Side-chain preferences of a minibinder against a bacterial non-specific lipid-transfer protein

The target is a bacterial non-specific lipid-transfer protein.

Target sequence: MRVLASVLQTGSDRPADALERHLVRLGAANAYEQAGVGPEDISVAEVHDATAIGEIIQSEVLGLCPAGEGGPMAERGETRIGGRIPINPSGGLESKGHPIGATGLGQIFELVAQLRGEAGARQVEGARIAIAENGGGLRGVEEAVACITLLGR

Starting binder sequence: SKRRILREQRRLHREFKREVRYWKKNLSKTPEKDIMREMQRFFTRQMQLFAEFLNDPDDGDVTDEDLEELEEMMDSFQDDAAELLDLANQ

The predicted pose of the binder on its target:
């Protein structure tokens, strides 16, 4: 089990629709460069957002799908266990979001279990590279900071 | 052992808290990019230690309180980082 990348990215005063400057997009790009992988290599993701809209936005800015395609991707079931790119398998069956203040440790624990093949009924087949996204604070139209971690088997 | 890794985590957390206090007192003298570089260093080391902790097979001495403490340190890092960057941009 290895940490392939870890990035702390700040938010900005971007316009709401300037998603190319979204802090998670910028941080993920840096993390992919650090790890020498692309978003197409990601087997499973854990993102810090309890809502369907938030999960859709995160999937797009993490590069797991093209801009505008997060909703359709989710509707096709591609983000469920057994889909192309499972997102939040830890909460997929109990789809109530985590309390405000839930930590990145829970995300790391789930992804390590996935990479070890120890997730049981939640297991993502062939999990090899995982990405975790967590964020907090407020700066303009986005979070003040995002933490992005890539893990590999 | 997981006990050694916990000590390293606590030491890193104390060092981080000292740096946050220093930066808050010296915001006008410290470029934001330098603060970000050091916070990135702390985050990277924190994640490496978490991965080492989870990879260590010797978990006999780890309690639920230890896991809660690790969670609180991660939350504290994120909260302090957000606060410090907000202050640096004022």
């Amino acid at each position: 089990m290895r940490v392939l990348a870890s990035v702390l990215q700040t938010g900005s005063d971007r316009p709401a629709d300037a998603l190319e400057r979204h802090l998670v997009r910028l941080g993920a790009a840096n993390a992919y460069e650090q790890a020498g992988v692309g978003p197409e290599d990601i087997s499973v993701a854990e993102v810090h957002d309890a809502t369907a809209i938030g999960e859709i936005i995160q999937s797009e800015v993490l590069g797991l799908c093209p801009a505008g395609e997060g909703g359709p991707m989710a509707e096709r079931g591609e983000t469920r266990i057994g889909g192309r790119i499972p997102i939040n398998p830890s909460g997929g069956l109990e789809s109530k979001g985590h309390p405000i203040g839930a930590t990145g440790l829970g995300q790391i624990f789930e992804l390590v279990a996935q990479l070890r093949g120890e997730a049981g009924a939640r297991q993502v087949e062939g999990a090899r590279i995982a990405i975790a996204e967590n964020g907090g604070g407020l700066r303009g139209v986005e979070e003040a900071v995002a933490c992005i971690t890539l893990l590999g088997r | 052992s997981k006990r050694r890794i916990l000590r390293e985590q606590r030491r890193l957390h104390r060092e981080f808290k000292r740096e946050v206090r220093y930066w808050k007192k010296n915001l006008s003298k410290t470029p934001e990019k330098d603060i970000m570089r050091e916070m990135q260093r702390f985050f990277t080391r924190q994640m490496q230690l978490f991965a080492e902790f989870l990879n260590d097979p010797d978990d006999g001495d780890v309690t639920d309180e230890d896991l809660e403490e690790l969670e609180e340190m991660m939350d504290s890092f994120q909260d302090d980082a957000a606060e410090l960057l907000d202050l640096a941009n004022q």

All structures and binding outcomes described here are computed predictions, and none comes from an experiment.

Design 1. Per the model, D75E probably leaves recognition of the target intact. Asp75, on binder helix 3, only grazes target Gly101 and Ala102, and the longer Glu75 finds no lasting partner. Keeping the charge at so peripheral a position appears to change little. The starting sequence remains the template, meaning the best design so far, on which each new design is built and against which it is judged.

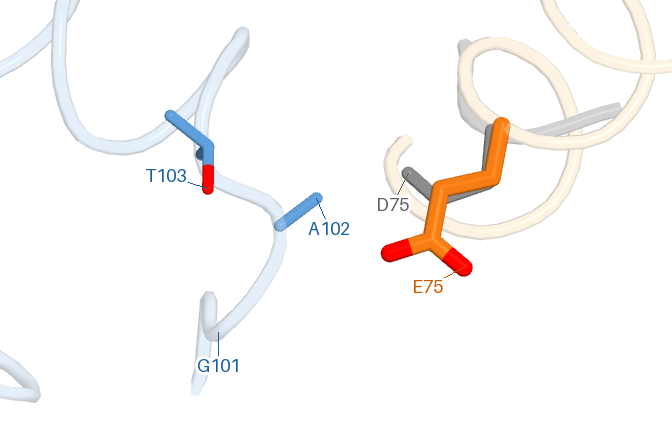
D75E, with the old side chain in gray, the new one in orange, and target Gly101, Ala102 and Thr103 in blue. The close-ups each come from a single predicted structure, whose polar contacts are dashed; the text follows the consensus of the predictions, so the two can differ.

Design 2. With F43I in place, the binder is predicted to bind the target worse. Phe43, on binder helix 2, lies against Ser6, Val7 and Cys147 in the target's strands. The variant cannot be placed reliably on the target, so its contacts are unknown, but a smaller, branched isoleucine probably cannot cover the surface that the flat ring does.

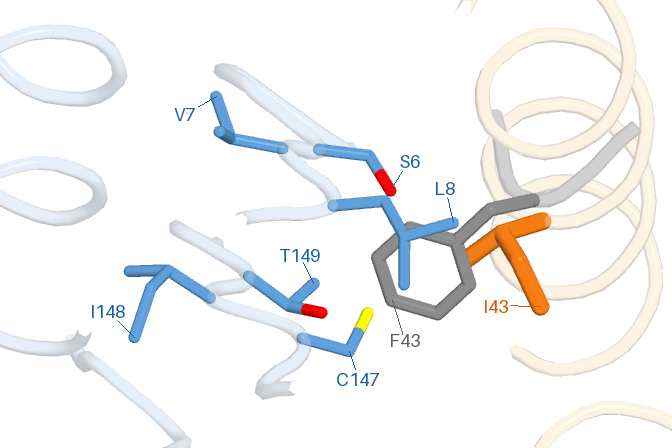
F43I beside target Ser6, Val7, Leu8 and Cys147.

Design 3. Q40W is a predicted loss for binding. Gln40, on binder helix 2, hydrogen-bonds to the backbone of target Ser6 and Leu8 and rests against Val7. A glutamine amide can both donate and accept hydrogen bonds, which suits an exposed strand backbone, whereas the bulky tryptophan ring offers only a donor. That may explain the loss, although the model gives no trustworthy pose in which to check it.

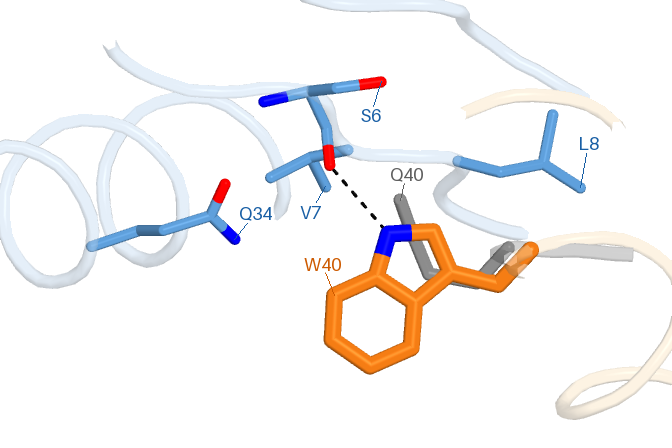
Q40W with target Ser6, Val7, Leu8 and Gln34.

Design 4. Setting Q40Y against the template gives the template a large advantage in predicted binding. The mutation again removes the amide that pairs with the backbone of target Ser6 and Leu8, and the variant's placement is uncertain. Tyrosine can form hydrogen bonds, but its hydroxyl sits at the far end of a rigid ring and presumably cannot reproduce the glutamine's geometry.

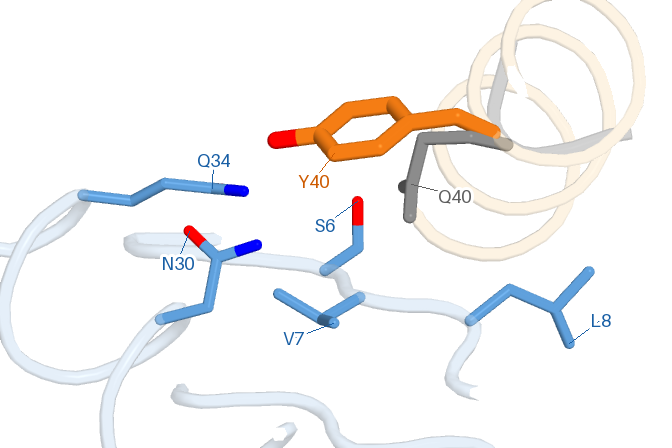
The Q40Y variant laid onto the template's pose, with target Ser6, Val7, Leu8, Asn30 and Gln34.

Design 5. The binder with E71K roughly matches the template in modelled binding. Glu71, on binder helix 3, leans on target Leu105, and Lys71 does the same, while binder Ala82 gains a contact with target Gly136. Since reversing the charge matters so little, the contact probably relies on the hydrocarbon stem that both side chains share. The template keeps Glu71.

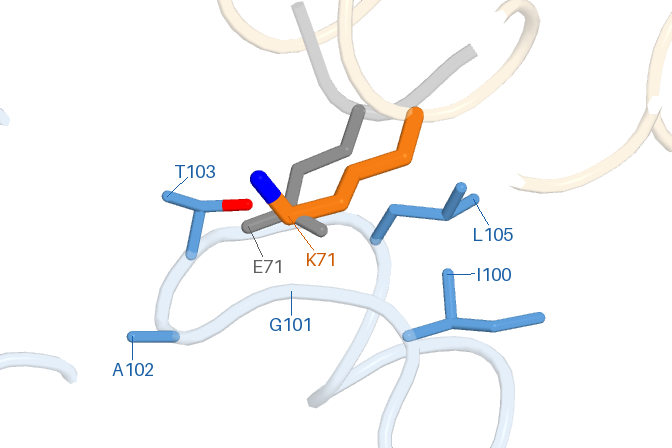
E71K near target Ile100, Gly101, Ala102, Thr103 and Leu105.

Design 6. For the L70F variant, the computed affinity declines. Leu70, on binder helix 3, makes a nonpolar contact with Leu105 on a target helix. A larger, stiffer ring may not fit the space that leucine occupies, though no dependable pose emerges to confirm this.

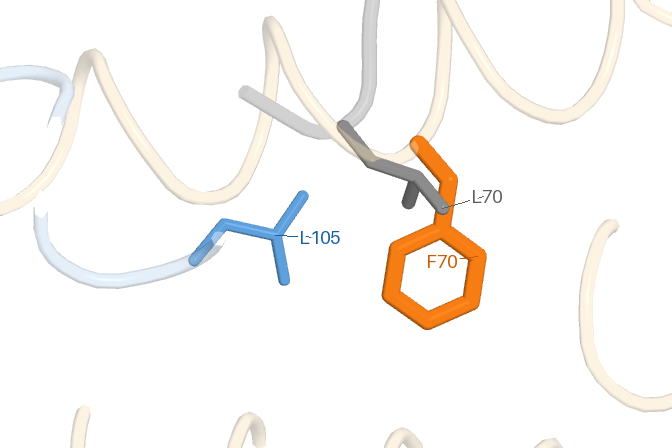
L70F next to target Leu105.

Design 7. Per the model, M47F together with A82S probably impairs recognition of the target. Met47, on binder helix 2, lies across target Ser6 and Thr149, while Ala82, on helix 3, just brushes target Gly136, Gly137, Ala144 and Val145. The new complex is too uncertain to interpret. A rigid ring in place of flexible methionine could be responsible, as could a hydroxyl near a largely nonpolar patch, and this design cannot separate the two.

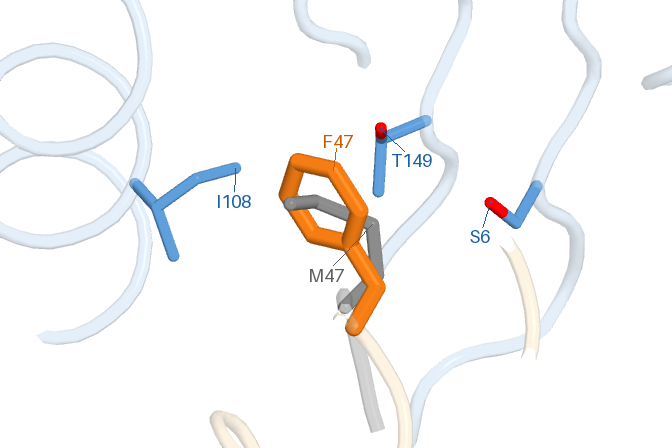
M47F with target Ser6, Ile108 and Thr149.

Design 8. With L54I in place, the binder is expected to bind the target better. Leu54, on binder helix 2, touches target Phe109 and Val112, and its backbone hydrogen-bonds to target Arg116. Ile54 keeps all of this and also reaches target Met1. The two side chains are the same size, so the benefit probably comes from shape, with the shifted branch fitting the hydrophobic patch more fully. This design becomes the template.

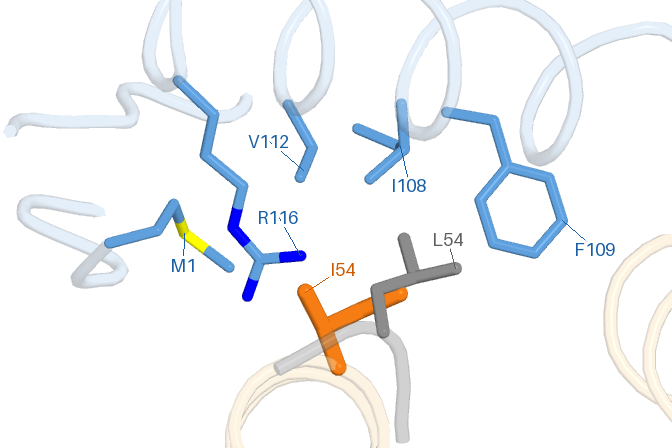
L54I among target Met1, Ile108, Phe109, Val112 and Arg116.

Design 9. F50L is a large predicted gain for binding. Phe50, on binder helix 2, meets Leu105, Ile108 and Phe109 on the target helix. Leu50 keeps Leu105 and Ile108 but lets go of Phe109, and the hydrogen bond from binder Thr44 to target Ser6 also disappears. These losses do not explain the gain, but perhaps the smaller leucine lets the helices meet with less strain. F50L joins L54I in the template.

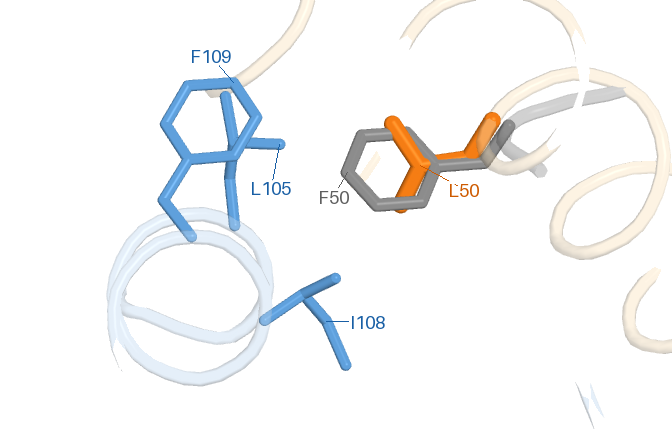
F50L facing target Leu105, Ile108 and Phe109.

Design 10. Between Q40F and the template, modelled binding strongly favors the template. The phenylalanine side chain has no polar group to replace the hydrogen bonds from binder Gln40 to the backbone of target Ser6 and Leu8, and the model finds no convincing arrangement for the complex. Tryptophan, tyrosine and phenylalanine all fare badly here, which suggests that ring surface cannot substitute for the amide.

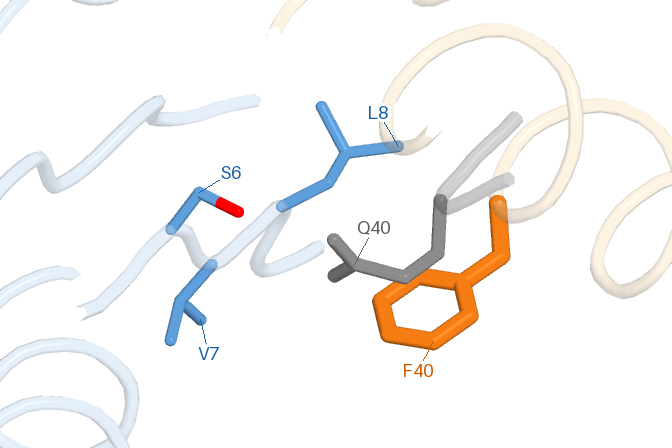
Q40F alongside target Ser6, Val7 and Leu8.

Design 11. The binder with M47L is predicted to bind about as well as the template. Binder Met47 now contacts target Ser6 and Ile108. Leu47 keeps Ser6 and trades Ile108 for Thr149, and binder Thr44 regains its hydrogen bond to Ser6. Either medium-sized nonpolar side chain seems to serve, and the restored hydrogen bond brings no evident net benefit. Met47 stays.

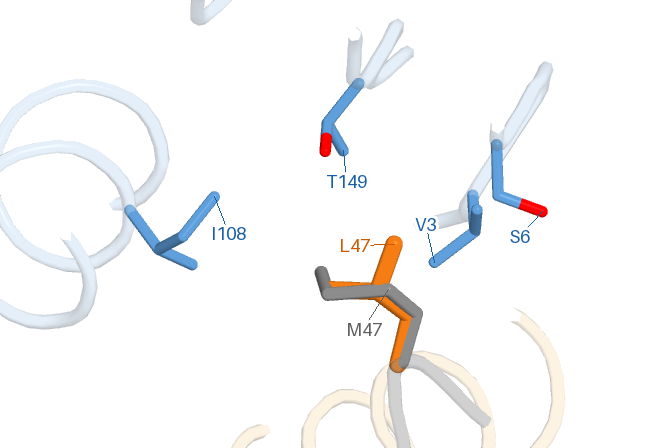
M47L with target Val3, Ser6, Ile108 and Thr149.

Design 12. For the variant with L50I and L67W, the expected affinity declines. Where binder Leu50 sits firmly against target Leu105 and Ile108, Ile50 hardly reaches them. On binder helix 3, Leu67 only skims target Leu105 and Phe109, whereas Trp67 settles against Phe109. Binder Thr44 also bonds to target Ser6, and binder Met74 meets target Gly104. Looser packing at position 50 may outweigh these additions, but the bulky tryptophan could carry its own cost. Neither mutation is kept.

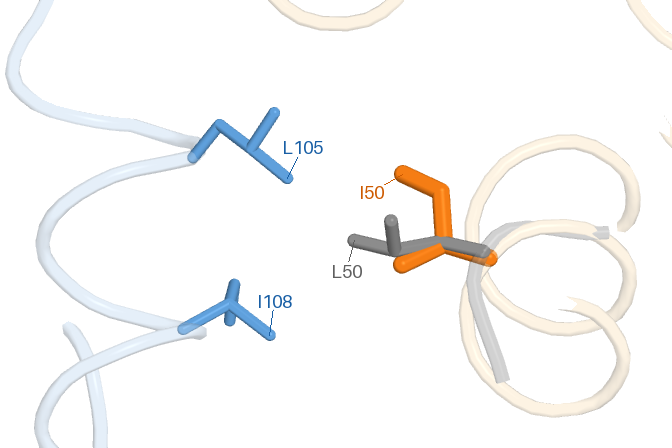
L50I opposite target Leu105 and Ile108.

Design 13. Per the model, F43I with T44I probably impairs recognition of the target severely. Binder Phe43 spans target Ser6, Val7, Leu8 and Cys147 in the template, but Ile43 retains only Leu8, and binder Phe77 loses its own contact with that leucine. Binder position 44 makes only glancing contact with target Ser6 as either threonine or isoleucine. Because F43I alone is unfavorable in design 2, the missing ring is a likely cause, although T44I may add to it.

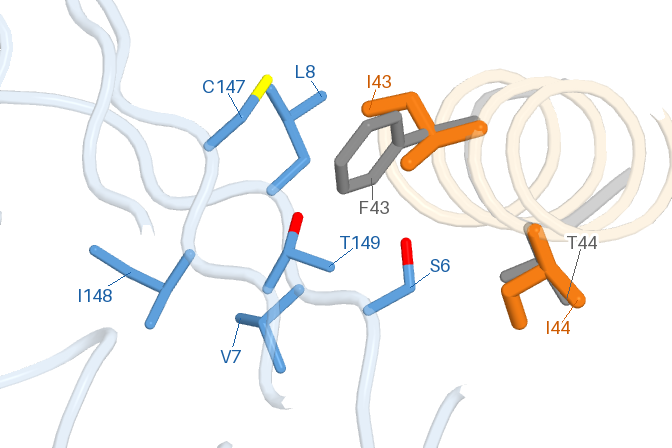
F43I and T44I with target Ser6, Val7, Leu8, Cys147 and Thr149.

Design 14. With I54R and N89R in place, the binder is predicted to bind far worse. Binder Arg54 still lies on target Phe109 and Val112 and forms a salt bridge with Glu118, but it loses Met1 and the backbone hydrogen bond to Arg116, whose positive charge is now close to its own. On binder helix 3, Asn89 touches and hydrogen-bonds to target Arg139. Arg89 stays against Arg139, again pairing like charges, and bonds instead to the backbone of target Gly11. The salt bridge from binder Glu32 to Arg139 is lost too. Elsewhere, binder Met47 shifts from target Ser6 to Thr149, and binder Thr44 and Phe53 pick up target Ser6 and Phe109, respectively. Charge repulsion at either site, or both, plausibly outweighs the new contacts.

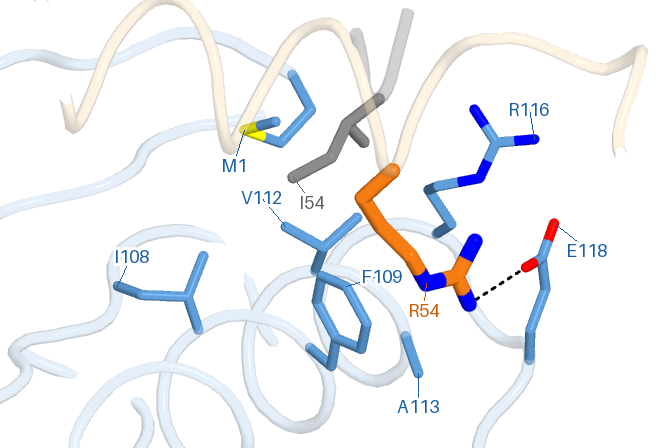
I54R among target Met1, Phe109, Val112, Arg116 and Glu118.

Design 15. The pair F43M and I54Y is a large loss for computed binding. It replaces both the binder ring that covers target Ser6, Val7, Leu8 and Cys147 and the isoleucine that fits against target Met1, Phe109 and Val112. Methionine may be too slender for the first site and tyrosine too bulky for the second, but with both changed and no reliable pose, the cause remains open.

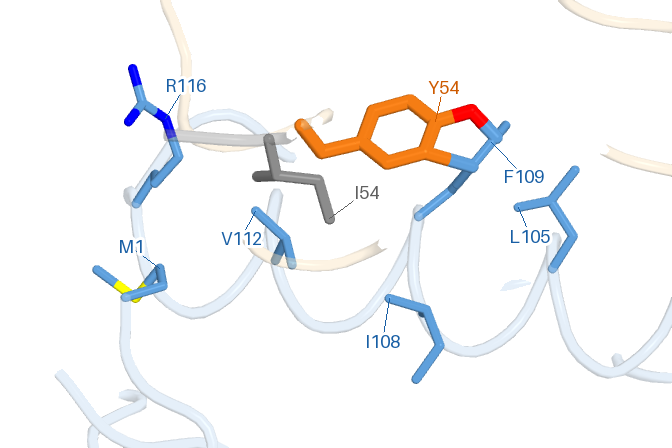
I54Y with target Met1, Ile108, Phe109, Val112 and Arg116.

Design 16. Comparing Q78M plus L85A with the template, the advantage in predicted binding goes to the variant. Both positions are on binder helix 3. Gln78 hydrogen-bonds to target Asn134 and to the backbone of Gly101 and Gly135, and rests on Asn134 and Gly135. Met78 gives up the hydrogen bonds, keeps the packing and extends to target Cys147. Binder Leu85 contacts target Thr10 and Val145, whereas Ala85 sits against Ala144, and binder Met36 loses touch with target Leu8. Methionine may be easier to bury than a polar amide, and alanine may let the helix lie closer, but neither can be credited alone. Both enter the template.

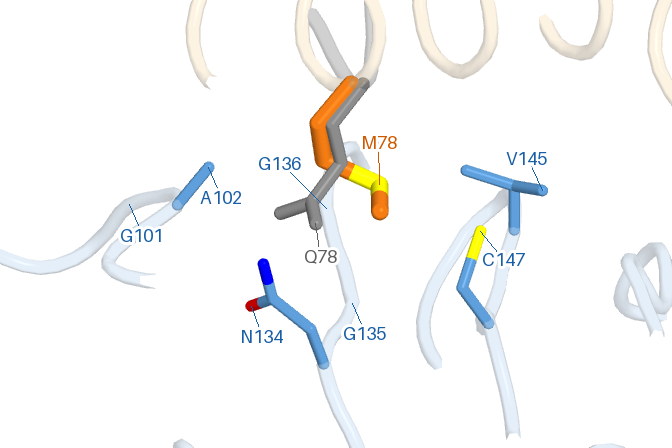
Q78M beside target Gly101, Asn134, Gly135 and Cys147.

Design 17. The binder with Q40Y and L50F falls far short of the template in modelled binding. Binder Tyr40 keeps the contact with target Val7 and the hydrogen bond to the Ser6 backbone, and adds a bond to target Gln34, but it loses the glutamine's hold on Leu8. Binder Phe50 again reaches target Phe109 as well as Leu105 and Ile108, while binder Met47 loses Ile108. Target Arg139 bonds to the backbone of binder Ala85 instead of to Asn89. Tyr40 and Phe50 are each the poorer choice in designs 4 and 9, so both probably contribute, and the template stands.

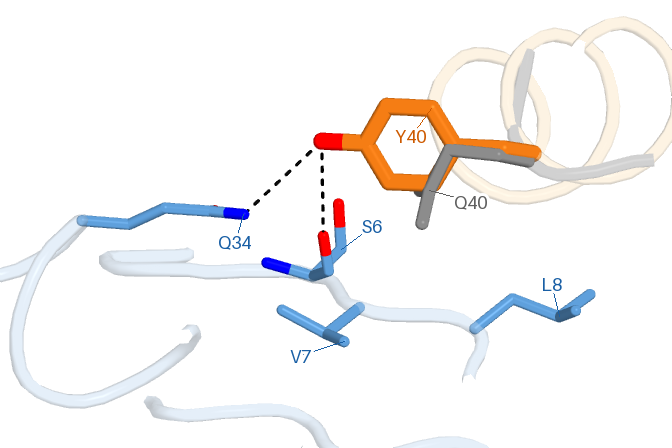
Q40Y with target Ser6, Val7, Leu8 and Gln34.

The best design overall is design 16, which carries F50L, L54I, Q78M and L85A. Its interface is modelled with confidence, and it is predicted to bind far better than the starting binder.

Final binder sequence: SKRRILREQRRLHREFKREVRYWKKNLSKTPEKDIMREMQRFFTRQMQLLAEFINDPDDGDVTDEDLEELEEMMDSFMDDAAELADLANQ

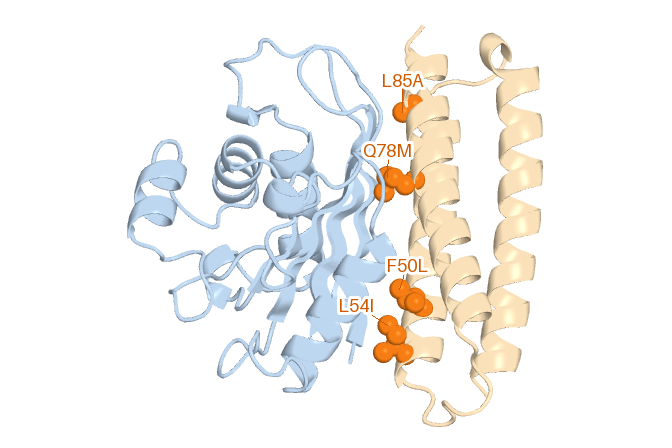
The whole final complex, with the target in pale blue, the binder in pale orange and the side chains that differ from the start as orange spheres.

Along the target's strands, the predictions favor a binder with glutamine at position 40, to hydrogen-bond to the backbone of target Ser6 and Leu8, and phenylalanine at 43, to cover those residues along with Val7 and Cys147. Methionine or leucine serves at 47. Against the target helix, they favor aliphatic side chains of a particular shape: leucine at 50 for target Leu105 and Ile108, isoleucine at 54 for target Phe109, Val112 and nearby Met1, and leucine at 70 for target Leu105. Binder Met78 and Ala85 are favored as a pair, and binder Glu32 and Asn89 give target Arg139 an acidic and a neutral polar partner. Binder positions 71 and 75 tolerate the mutations tried.

The predictions argue against aromatic rings at binder positions 40, 50 and 70, and against giving up the ring at 43. With less certainty, because the evidence comes from paired mutations, they also disfavor rings at 47 and 54, isoleucine at 50, and positive charges beside target Arg116 and Arg139.